The target is an Hpt domain-containing protein from Roseobacteraceae, and the sequence used here may be just one domain of it. The binding site is a helical surface on which hydrophobic side chains lie beside many acidic ones.

Target sequence: MINWDRVTELREEIGPEDFAEVVEIFLEEVEQVTSRLETAPSMASLGADLHFLKGGALNLGFNAFSTLCQAGETSCAEGTPESVDIARILQAYAESKAEFQAQLNA

Starting design, a 65-residue minibinder: SEEAEKARLAKEVEELYNYLMENASPEIRQAVKVLLEMLNYNPKNLQMLIIVKRVLQFFVKKAKQ

Here is the predicted structure of the unmutated complex.
Amino acid sequence: MINWDRVTELREEIGPEDFAEVVEIFLEEVEQVTSRLETAPSMASLGADLHFLKGGALNLGFNAFSTLCQAGETSCAEGTPESVDIARILQAYAESKAEFQAQLNA
Amino acid sequence: SEEAEKARLAKEVEELYNYLMENASPEIRQAVKVLLEMLNYNPKNLQMLIIVKRVLQFFVKKAKQ
């Protein structure tokens, strides 16, 4: 799931304040894309957006979110971008982010 | 021009990485190496380059303090 050993190692090496900034940079870049999908999705770019989100999700260990992004990317590649359940994908991101942040504060 | 953008970003990331390896504290140098390994860094991916550039810029700023 999330590689908590590596996350903890990084946090210990740079301290909690600098680590929070690195995490914020990651989440900000991912959320530029998720915010666009929530407010103004484009069928022309949906496949590329889901490809990016899949990569970011794998790096953070958001496995359920990554799986949904992969399925959506495949649908776009098959020519059916309108069948992508964007709302479910965004929900999976929000759930994974909440779990990630709760664990960091534990 | 996406290839030109990726090449430009890859060069900027390389320069930031080299600066950090030459000038940053042992702790920051190790953190950068752990981060790139954790990300499975791929310089052919545009979004990866954007993220890594921003993170390395943060570390360069810290190293100059």

No experimental measurements were involved: both the structures and the effects on binding are computational predictions.

In the starting model, binder helix 3 lay along the target's V22, I25, F26 and F52, and formed salt bridges with its D18, E28 and E29. Binder helix 2 reached the target's R6, E9, E13, F26 and N59. Each candidate below carried one mutation in the binder and was compared with the best design so far, from which it was made.

## Candidate 1: F58->Y

Binder F58, in helix 3, rested against the target's D18, E21 and V22. Changing it to tyrosine improved predicted binding, and the mutation was carried forward. Y58 stayed against D18 and E21, left V22, and formed a hydrogen bond to D18. A ring tipped with a hydroxyl probably suits this acidic edge, although the contacts of helix 2 also rearranged and may have contributed.

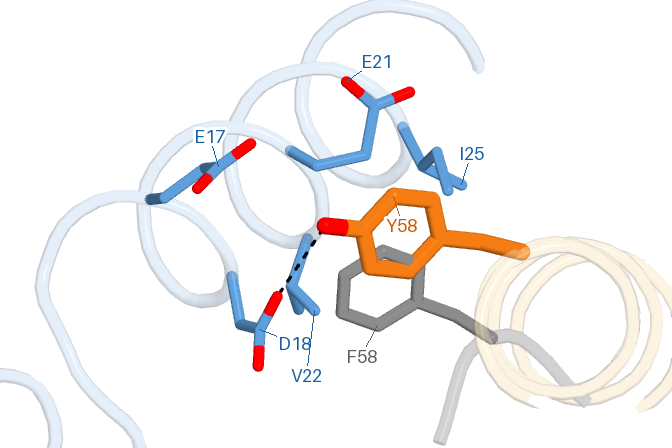
F58->Y beside target D18, E21 and V22, with the old side chain in gray, the new one in orange and target residues in blue. Here and below, any dashes link polar atoms that lie close in one sampled model; the text counts only contacts that most of the models share.

## Candidate 2: V34->A

In helix 2, binder V34 touched target E13 and I14. Shortening it to alanine left predicted binding essentially unchanged, and valine was retained. A34 still reached E13 but not I14, suggesting that the extra bulk contributed little here.

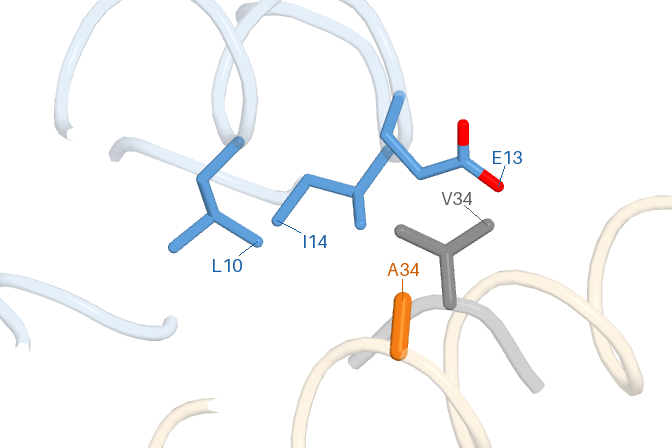
V34->A with target L10, E13 and I14.

## Candidate 3: N42->D

Aspartate replaced the binder's loop residue N42, which had no persistent contact with the target. Predicted binding was about the same, so the mutation was set aside. D42 found no lasting partner either, which may be why the added charge was tolerated.

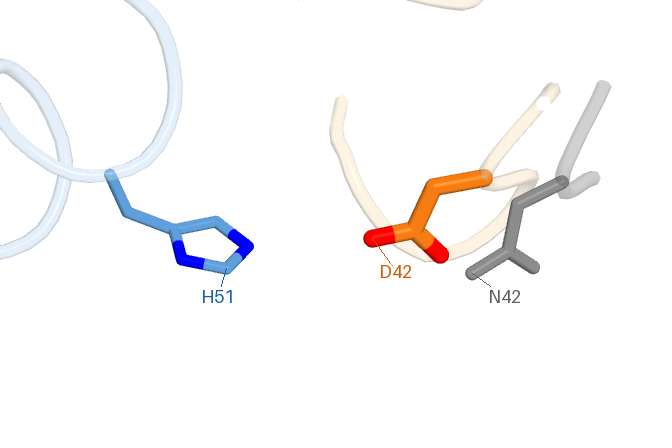
N42->D near target H51.

## Candidate 4: A7->E

Binder A7 sat in helix 1, away from the interface. Glutamate made no appreciable difference to predicted binding and was not adopted. Like the alanine, it remained out of reach of the target.

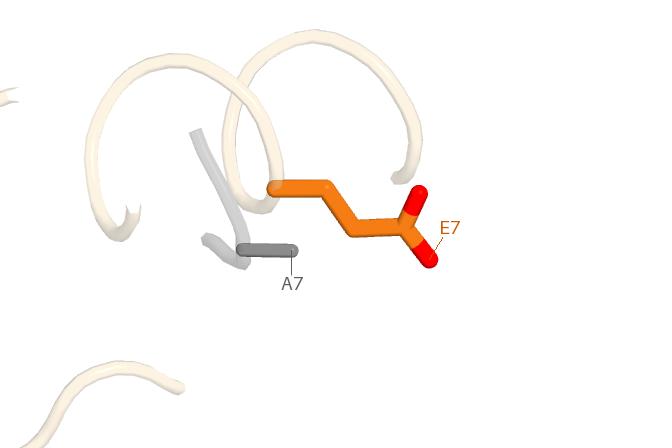
A7->E, with no target residue near enough to draw.

## Candidate 5: R54->H

Binder R54, in helix 3, lay against target I25 and E29 and formed salt bridges with E28 and E29. Histidine was predicted to impair binding, so arginine stayed. H54 made a hydrogen bond to E29 but lost the salt bridges and the packing. Shorter and mostly uncharged, histidine probably cannot both cover a hydrophobic side chain and pair with the acids beside it.

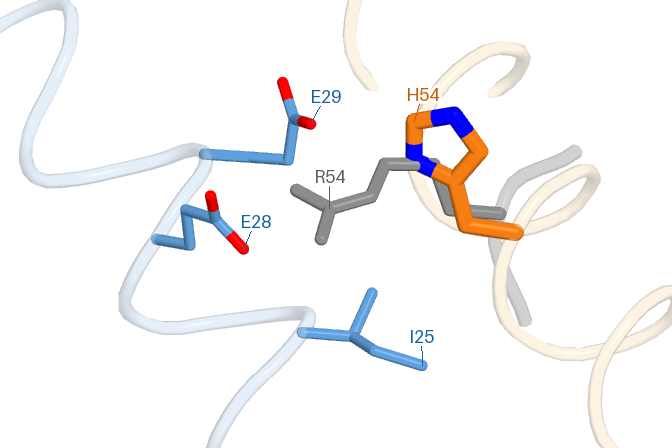
R54->H with target I25, E28 and E29.

## Candidate 6: I51->L

Binder I51, in helix 3, sat against the target's F26, E29 and F52. The candidate with leucine there was predicted to bind far better and became the best design so far. L51 kept those partners and added target I25. The binder also shifted on the target: its I28 met target I14, and its L35 gained contact with target F26 and a backbone hydrogen bond to target N59, while some other helix 2 contacts disappeared. Leucine branches farther from the backbone than isoleucine and is more favorable in a helix, which may have let helix 3 settle more snugly on this largely hydrophobic patch.

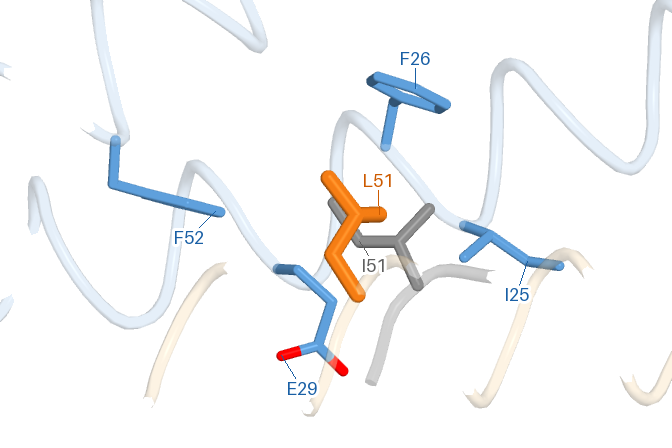
I51->L among target I25, F26, E29 and F52.

## Candidate 7: F59->Y

Tyrosine replaced binder F59, a helix 3 residue touching target I14, D18 and V22. Predicted binding was reduced, and phenylalanine was kept. Y59 touched D18 and formed a hydrogen bond to it, but no longer met I14 or V22. The substitution that helped at the neighboring position seems here to have drawn the ring away from more useful hydrophobic contacts.

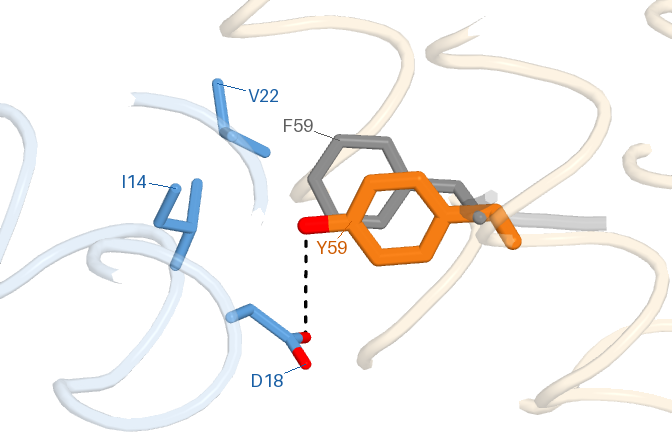
F59->Y with target I14, D18 and V22.

## Candidate 8: L51->H

Binder L51, in contact with target I25, F26, E29 and F52, was changed to histidine. This mutation was expected to reduce affinity sharply and was dropped. H51 retained only F26 and E29, and the binder moved on the target. A flat, polar ring is probably a poor substitute for leucine among these nonpolar side chains.

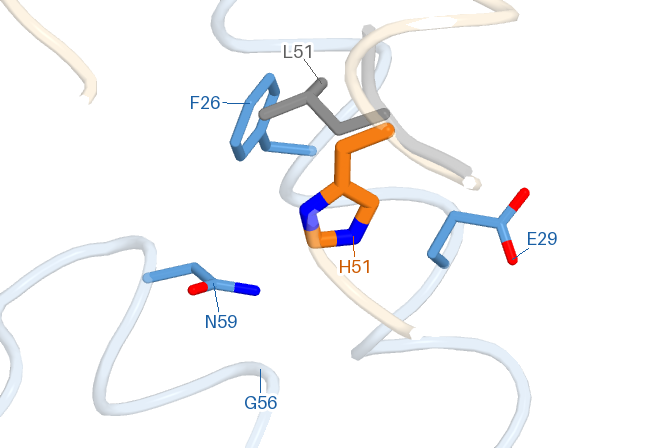
L51->H with target F26, E29, G56 and N59, the earlier binder superimposed on the new pose.

## Candidate 9: N40->L

The binder's loop residue N40 lay against target H51 and made a backbone hydrogen bond to it. With leucine in its place, the candidate was predicted to bind far worse, so N40 remained. L40 had no lasting contact with the target. Asparagine adopts turn conformations that leucine disfavors, so a change in loop shape could explain why even the backbone bond disappeared.

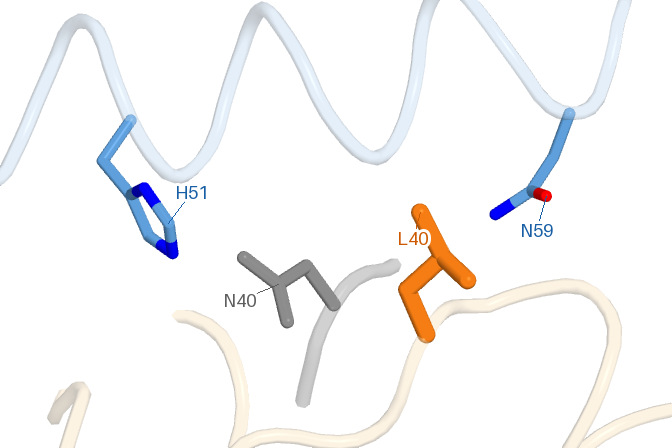
N40->L near target H51 and N59.

## Candidate 10: P43->E

Binder P43, in the same loop, did not consistently touch the target. Glutamate there reduced predicted binding and was not kept. E43 made no lasting contact either, so contacts at this position do not explain the result. Proline may stiffen the loop, or a negative charge here may be unfavorable near an acidic target.

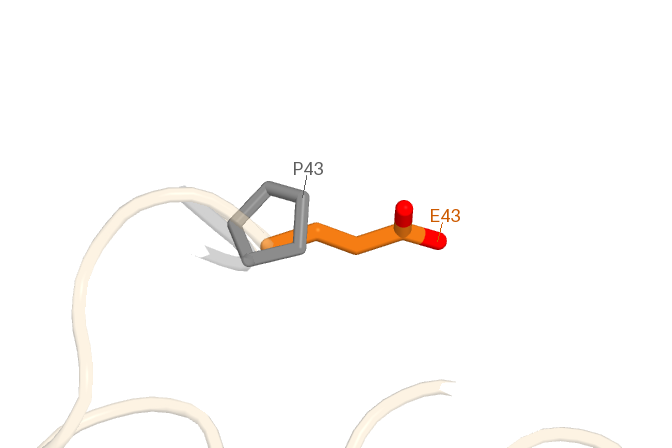
P43->E, with no target residue close enough to show.

## Candidate 11: M38->F

In helix 2, binder M38 touched target R6, L58 and N59. Phenylalanine was predicted to impair binding severely, and methionine stayed. F38 still met R6 and N59 but exchanged L58 for target L10, while binder L35 lost its contact with target F26 and its backbone bond to N59. The rigid ring may not fit a space to which flexible methionine can adapt.

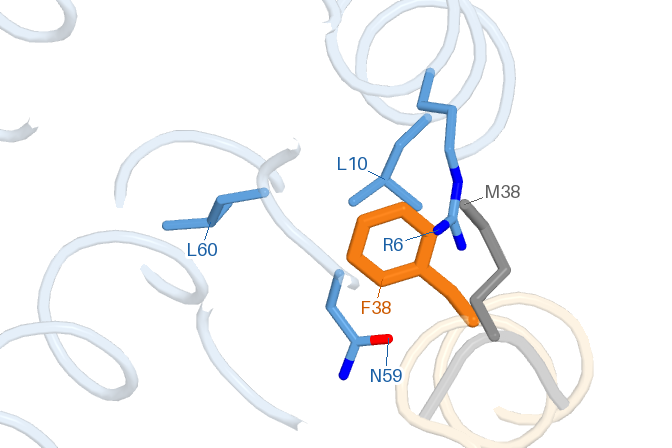
M38->F with target R6, L10, N59 and L60, the earlier binder overlaid on the new pose.

## Candidate 12: Q47->K

Binder Q47, near the start of helix 3, rested on target V33 and F52. Lysine was expected to reduce affinity and was not carried forward. K47 touched the same residues, so its contacts offer no clear explanation, although binder V55 lost touch with target I25. A positive charge may be costly beside these hydrophobic residues and the nearby target R36.

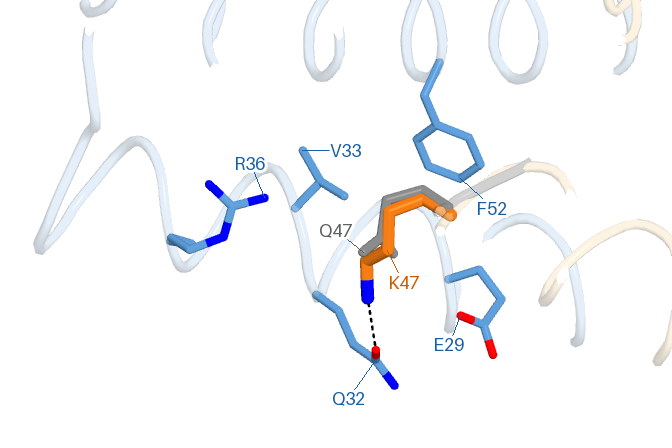
Q47->K with target E29, Q32, V33, R36 and F52.

## Candidate 13: N45->V

Valine replaced the binder's loop residue N45, which formed a hydrogen bond to the backbone of target A48. Predicted binding was greatly reduced, and asparagine was retained. V45 only grazed target H51. Its side chain cannot form hydrogen bonds, so the loop probably lost an anchor just ahead of helix 3.

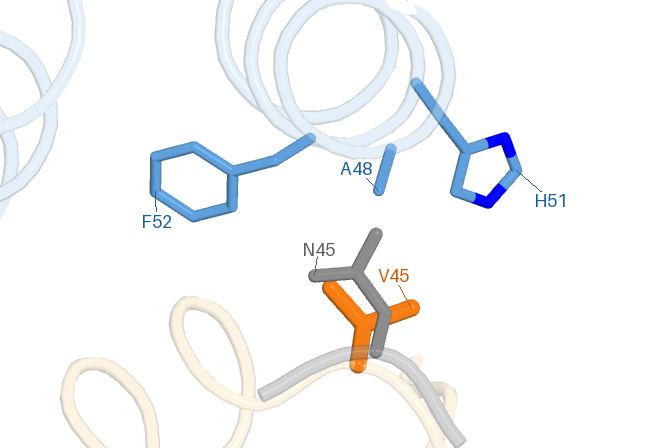
N45->V beside target A48, H51 and F52.

## Candidate 14: Q30->H

Binder Q30, in helix 2, made only glancing contact with target E13. The histidine candidate was predicted to bind worse and was discarded. H30 did form a hydrogen bond to E13, but contacts changed along the rest of the helix. The new bond, at the rim of the interface, may have been worth too little to offset the cost of accommodating the ring.

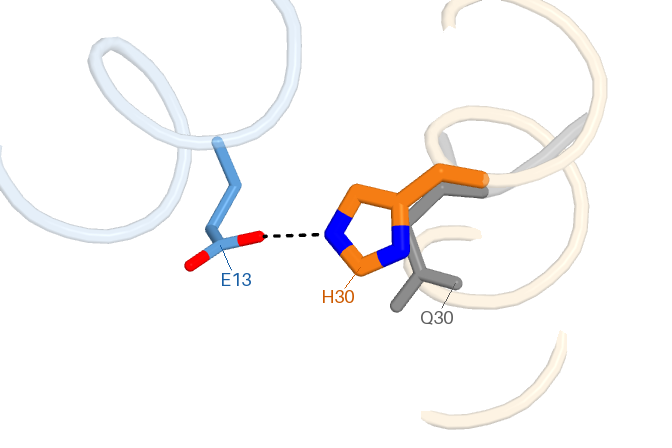
Q30->H near target E13, with the earlier binder superimposed on the new pose.

## Candidate 15: K62->A

Toward the end of helix 3, binder K62 formed a salt bridge with target D18. Predicted binding was effectively unchanged with alanine, and lysine stayed. A62 made no persistent contact, which suggests that the salt bridge added little, as is common for charge pairs exposed to water.

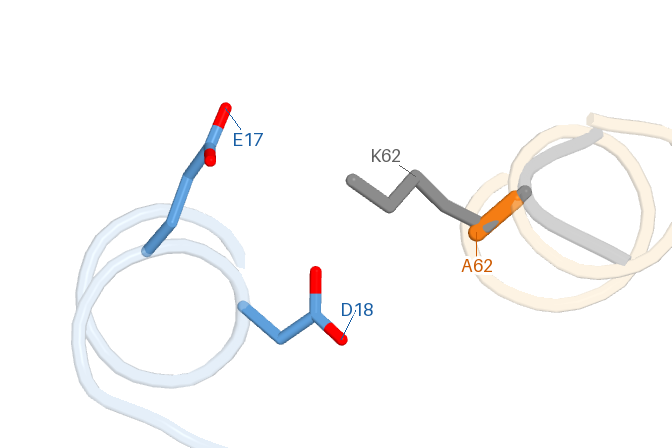
K62->A near target E17 and D18.

## Candidate 16: R54->F

Binder R54, still lying on target I25 and E29 and paired with E28 and E29, was changed to phenylalanine. The mutation was expected to reduce affinity greatly and was rejected. F54 touched only E29, placing a nonpolar ring against an acid. Both replacements tried here lost the salt bridges and the I25 contact, so arginine's charge and reach may each matter.

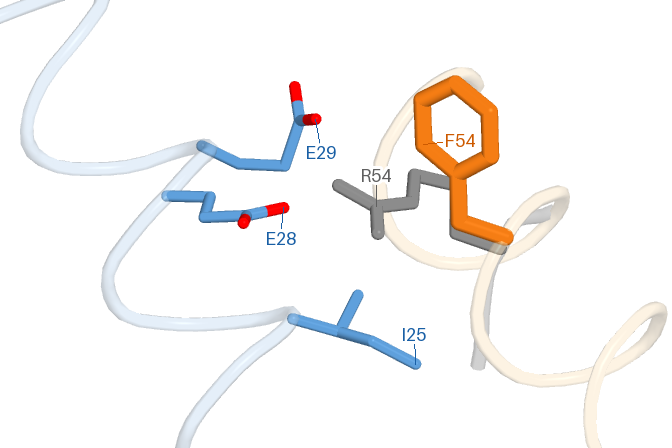
R54->F with target I25, E28 and E29.

## Candidate 17: E27->K

Binder E27, in helix 2, just brushed target E13. Reversing its charge with lysine left predicted binding much as it was, and the mutation was not adopted. K27 also only skimmed E13 and formed no salt bridge, so the position seems too peripheral for its charge to count.

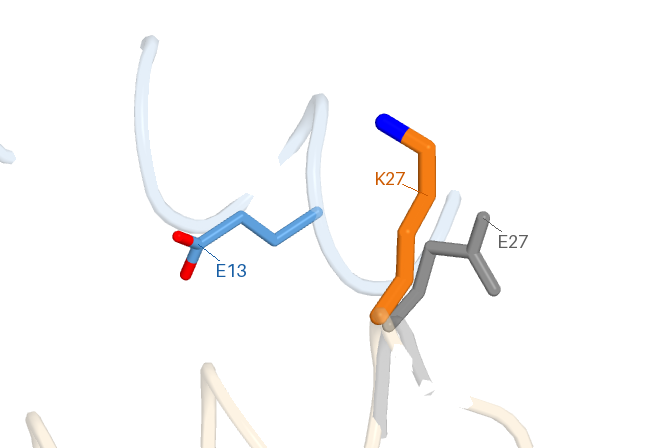
E27->K near target E13.

## Candidate 18: N40->S

Serine replaced binder N40, the loop residue that lay against target H51 and bonded to it through the backbone. Predicted binding was about the same, and asparagine was kept. S40 gave up the packing but preserved the hydrogen bond. Taken with the leucine result, this suggests that loop geometry, which a small polar residue can maintain, matters more here than side-chain packing.

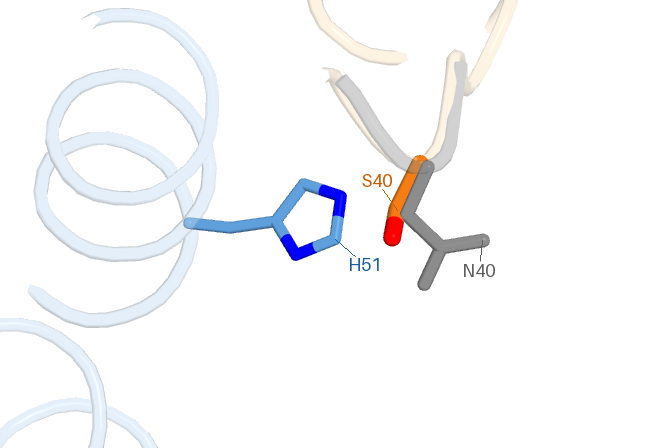
N40->S beside target H51.

## Candidate 19: L35->A

Binder L35, in helix 2, touched target F26 and N59 and made a backbone hydrogen bond to N59. Trimming it to alanine was predicted to improve binding, and the mutation was kept. A35 lay against target V22 instead. Binder A31 and V34 gained contact with target I14, and binder M38 left target R6 and L58 to sit among L10, I14, F19, V22 and L60. The smaller side chain probably allowed helix 2 to seat its methionine in this hydrophobic cluster. Similar gains by A31 and V34 appeared in several candidates predicted to bind worse, so those contacts alone do not explain the improvement.

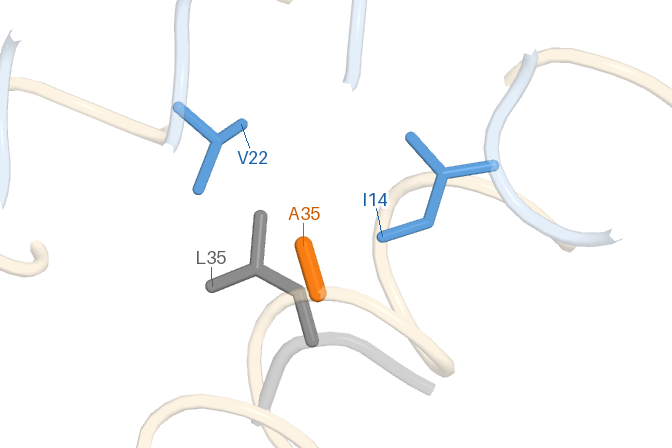
L35->A with target I14 and V22, the earlier binder overlaid on the new pose.

## The resulting design

The best design overall was candidate 19, which carried L35->A + I51->L + F58->Y. It was predicted to bind far better than the starting design, and its interface was modelled with confidence.

Its sequence: SEEAEKARLAKEVEELYNYLMENASPEIRQAVKVALEMLNYNPKNLQMLILVKRVLQYFVKKAKQ

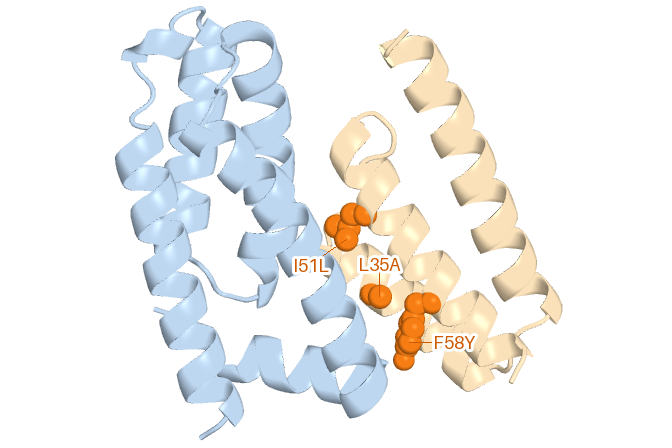
The whole complex, with the target in pale blue, the binder in pale orange and the side chains of L35->A + I51->L + F58->Y as orange spheres.

## What this target wants from a binder

The predictions favor a hydrophobic center with polar partners at its edges. On binder helix 3, they favor leucine at 51 against target I25, F26 and F52, and arginine at 54 reaching across to target E28 and E29. The neighboring aromatic positions differ: tyrosine suits 58, where it bonds to target D18, while phenylalanine suits 59, against target V22. On helix 2, the preferred arrangement is a small residue at 35 with a flexible methionine at 38. In the binder's loop, the models favor asparagine or serine at 40, proline at 43, and asparagine at 45 to bond with the backbone of target A48.

The predictions argue most strongly against histidine at binder position 51, phenylalanine at 38 or 54, and branched hydrophobic residues at 40 or 45. They also disfavor histidine at 30 or 54, glutamate at 43, lysine at 47 and tyrosine at 59. Binder positions 7, 27, 34, 42 and 62 each tolerated the one substitution tried. An added hydrogen bond was not enough by itself to improve predicted binding, and the models appear to favor one only where the surrounding packing can accommodate it.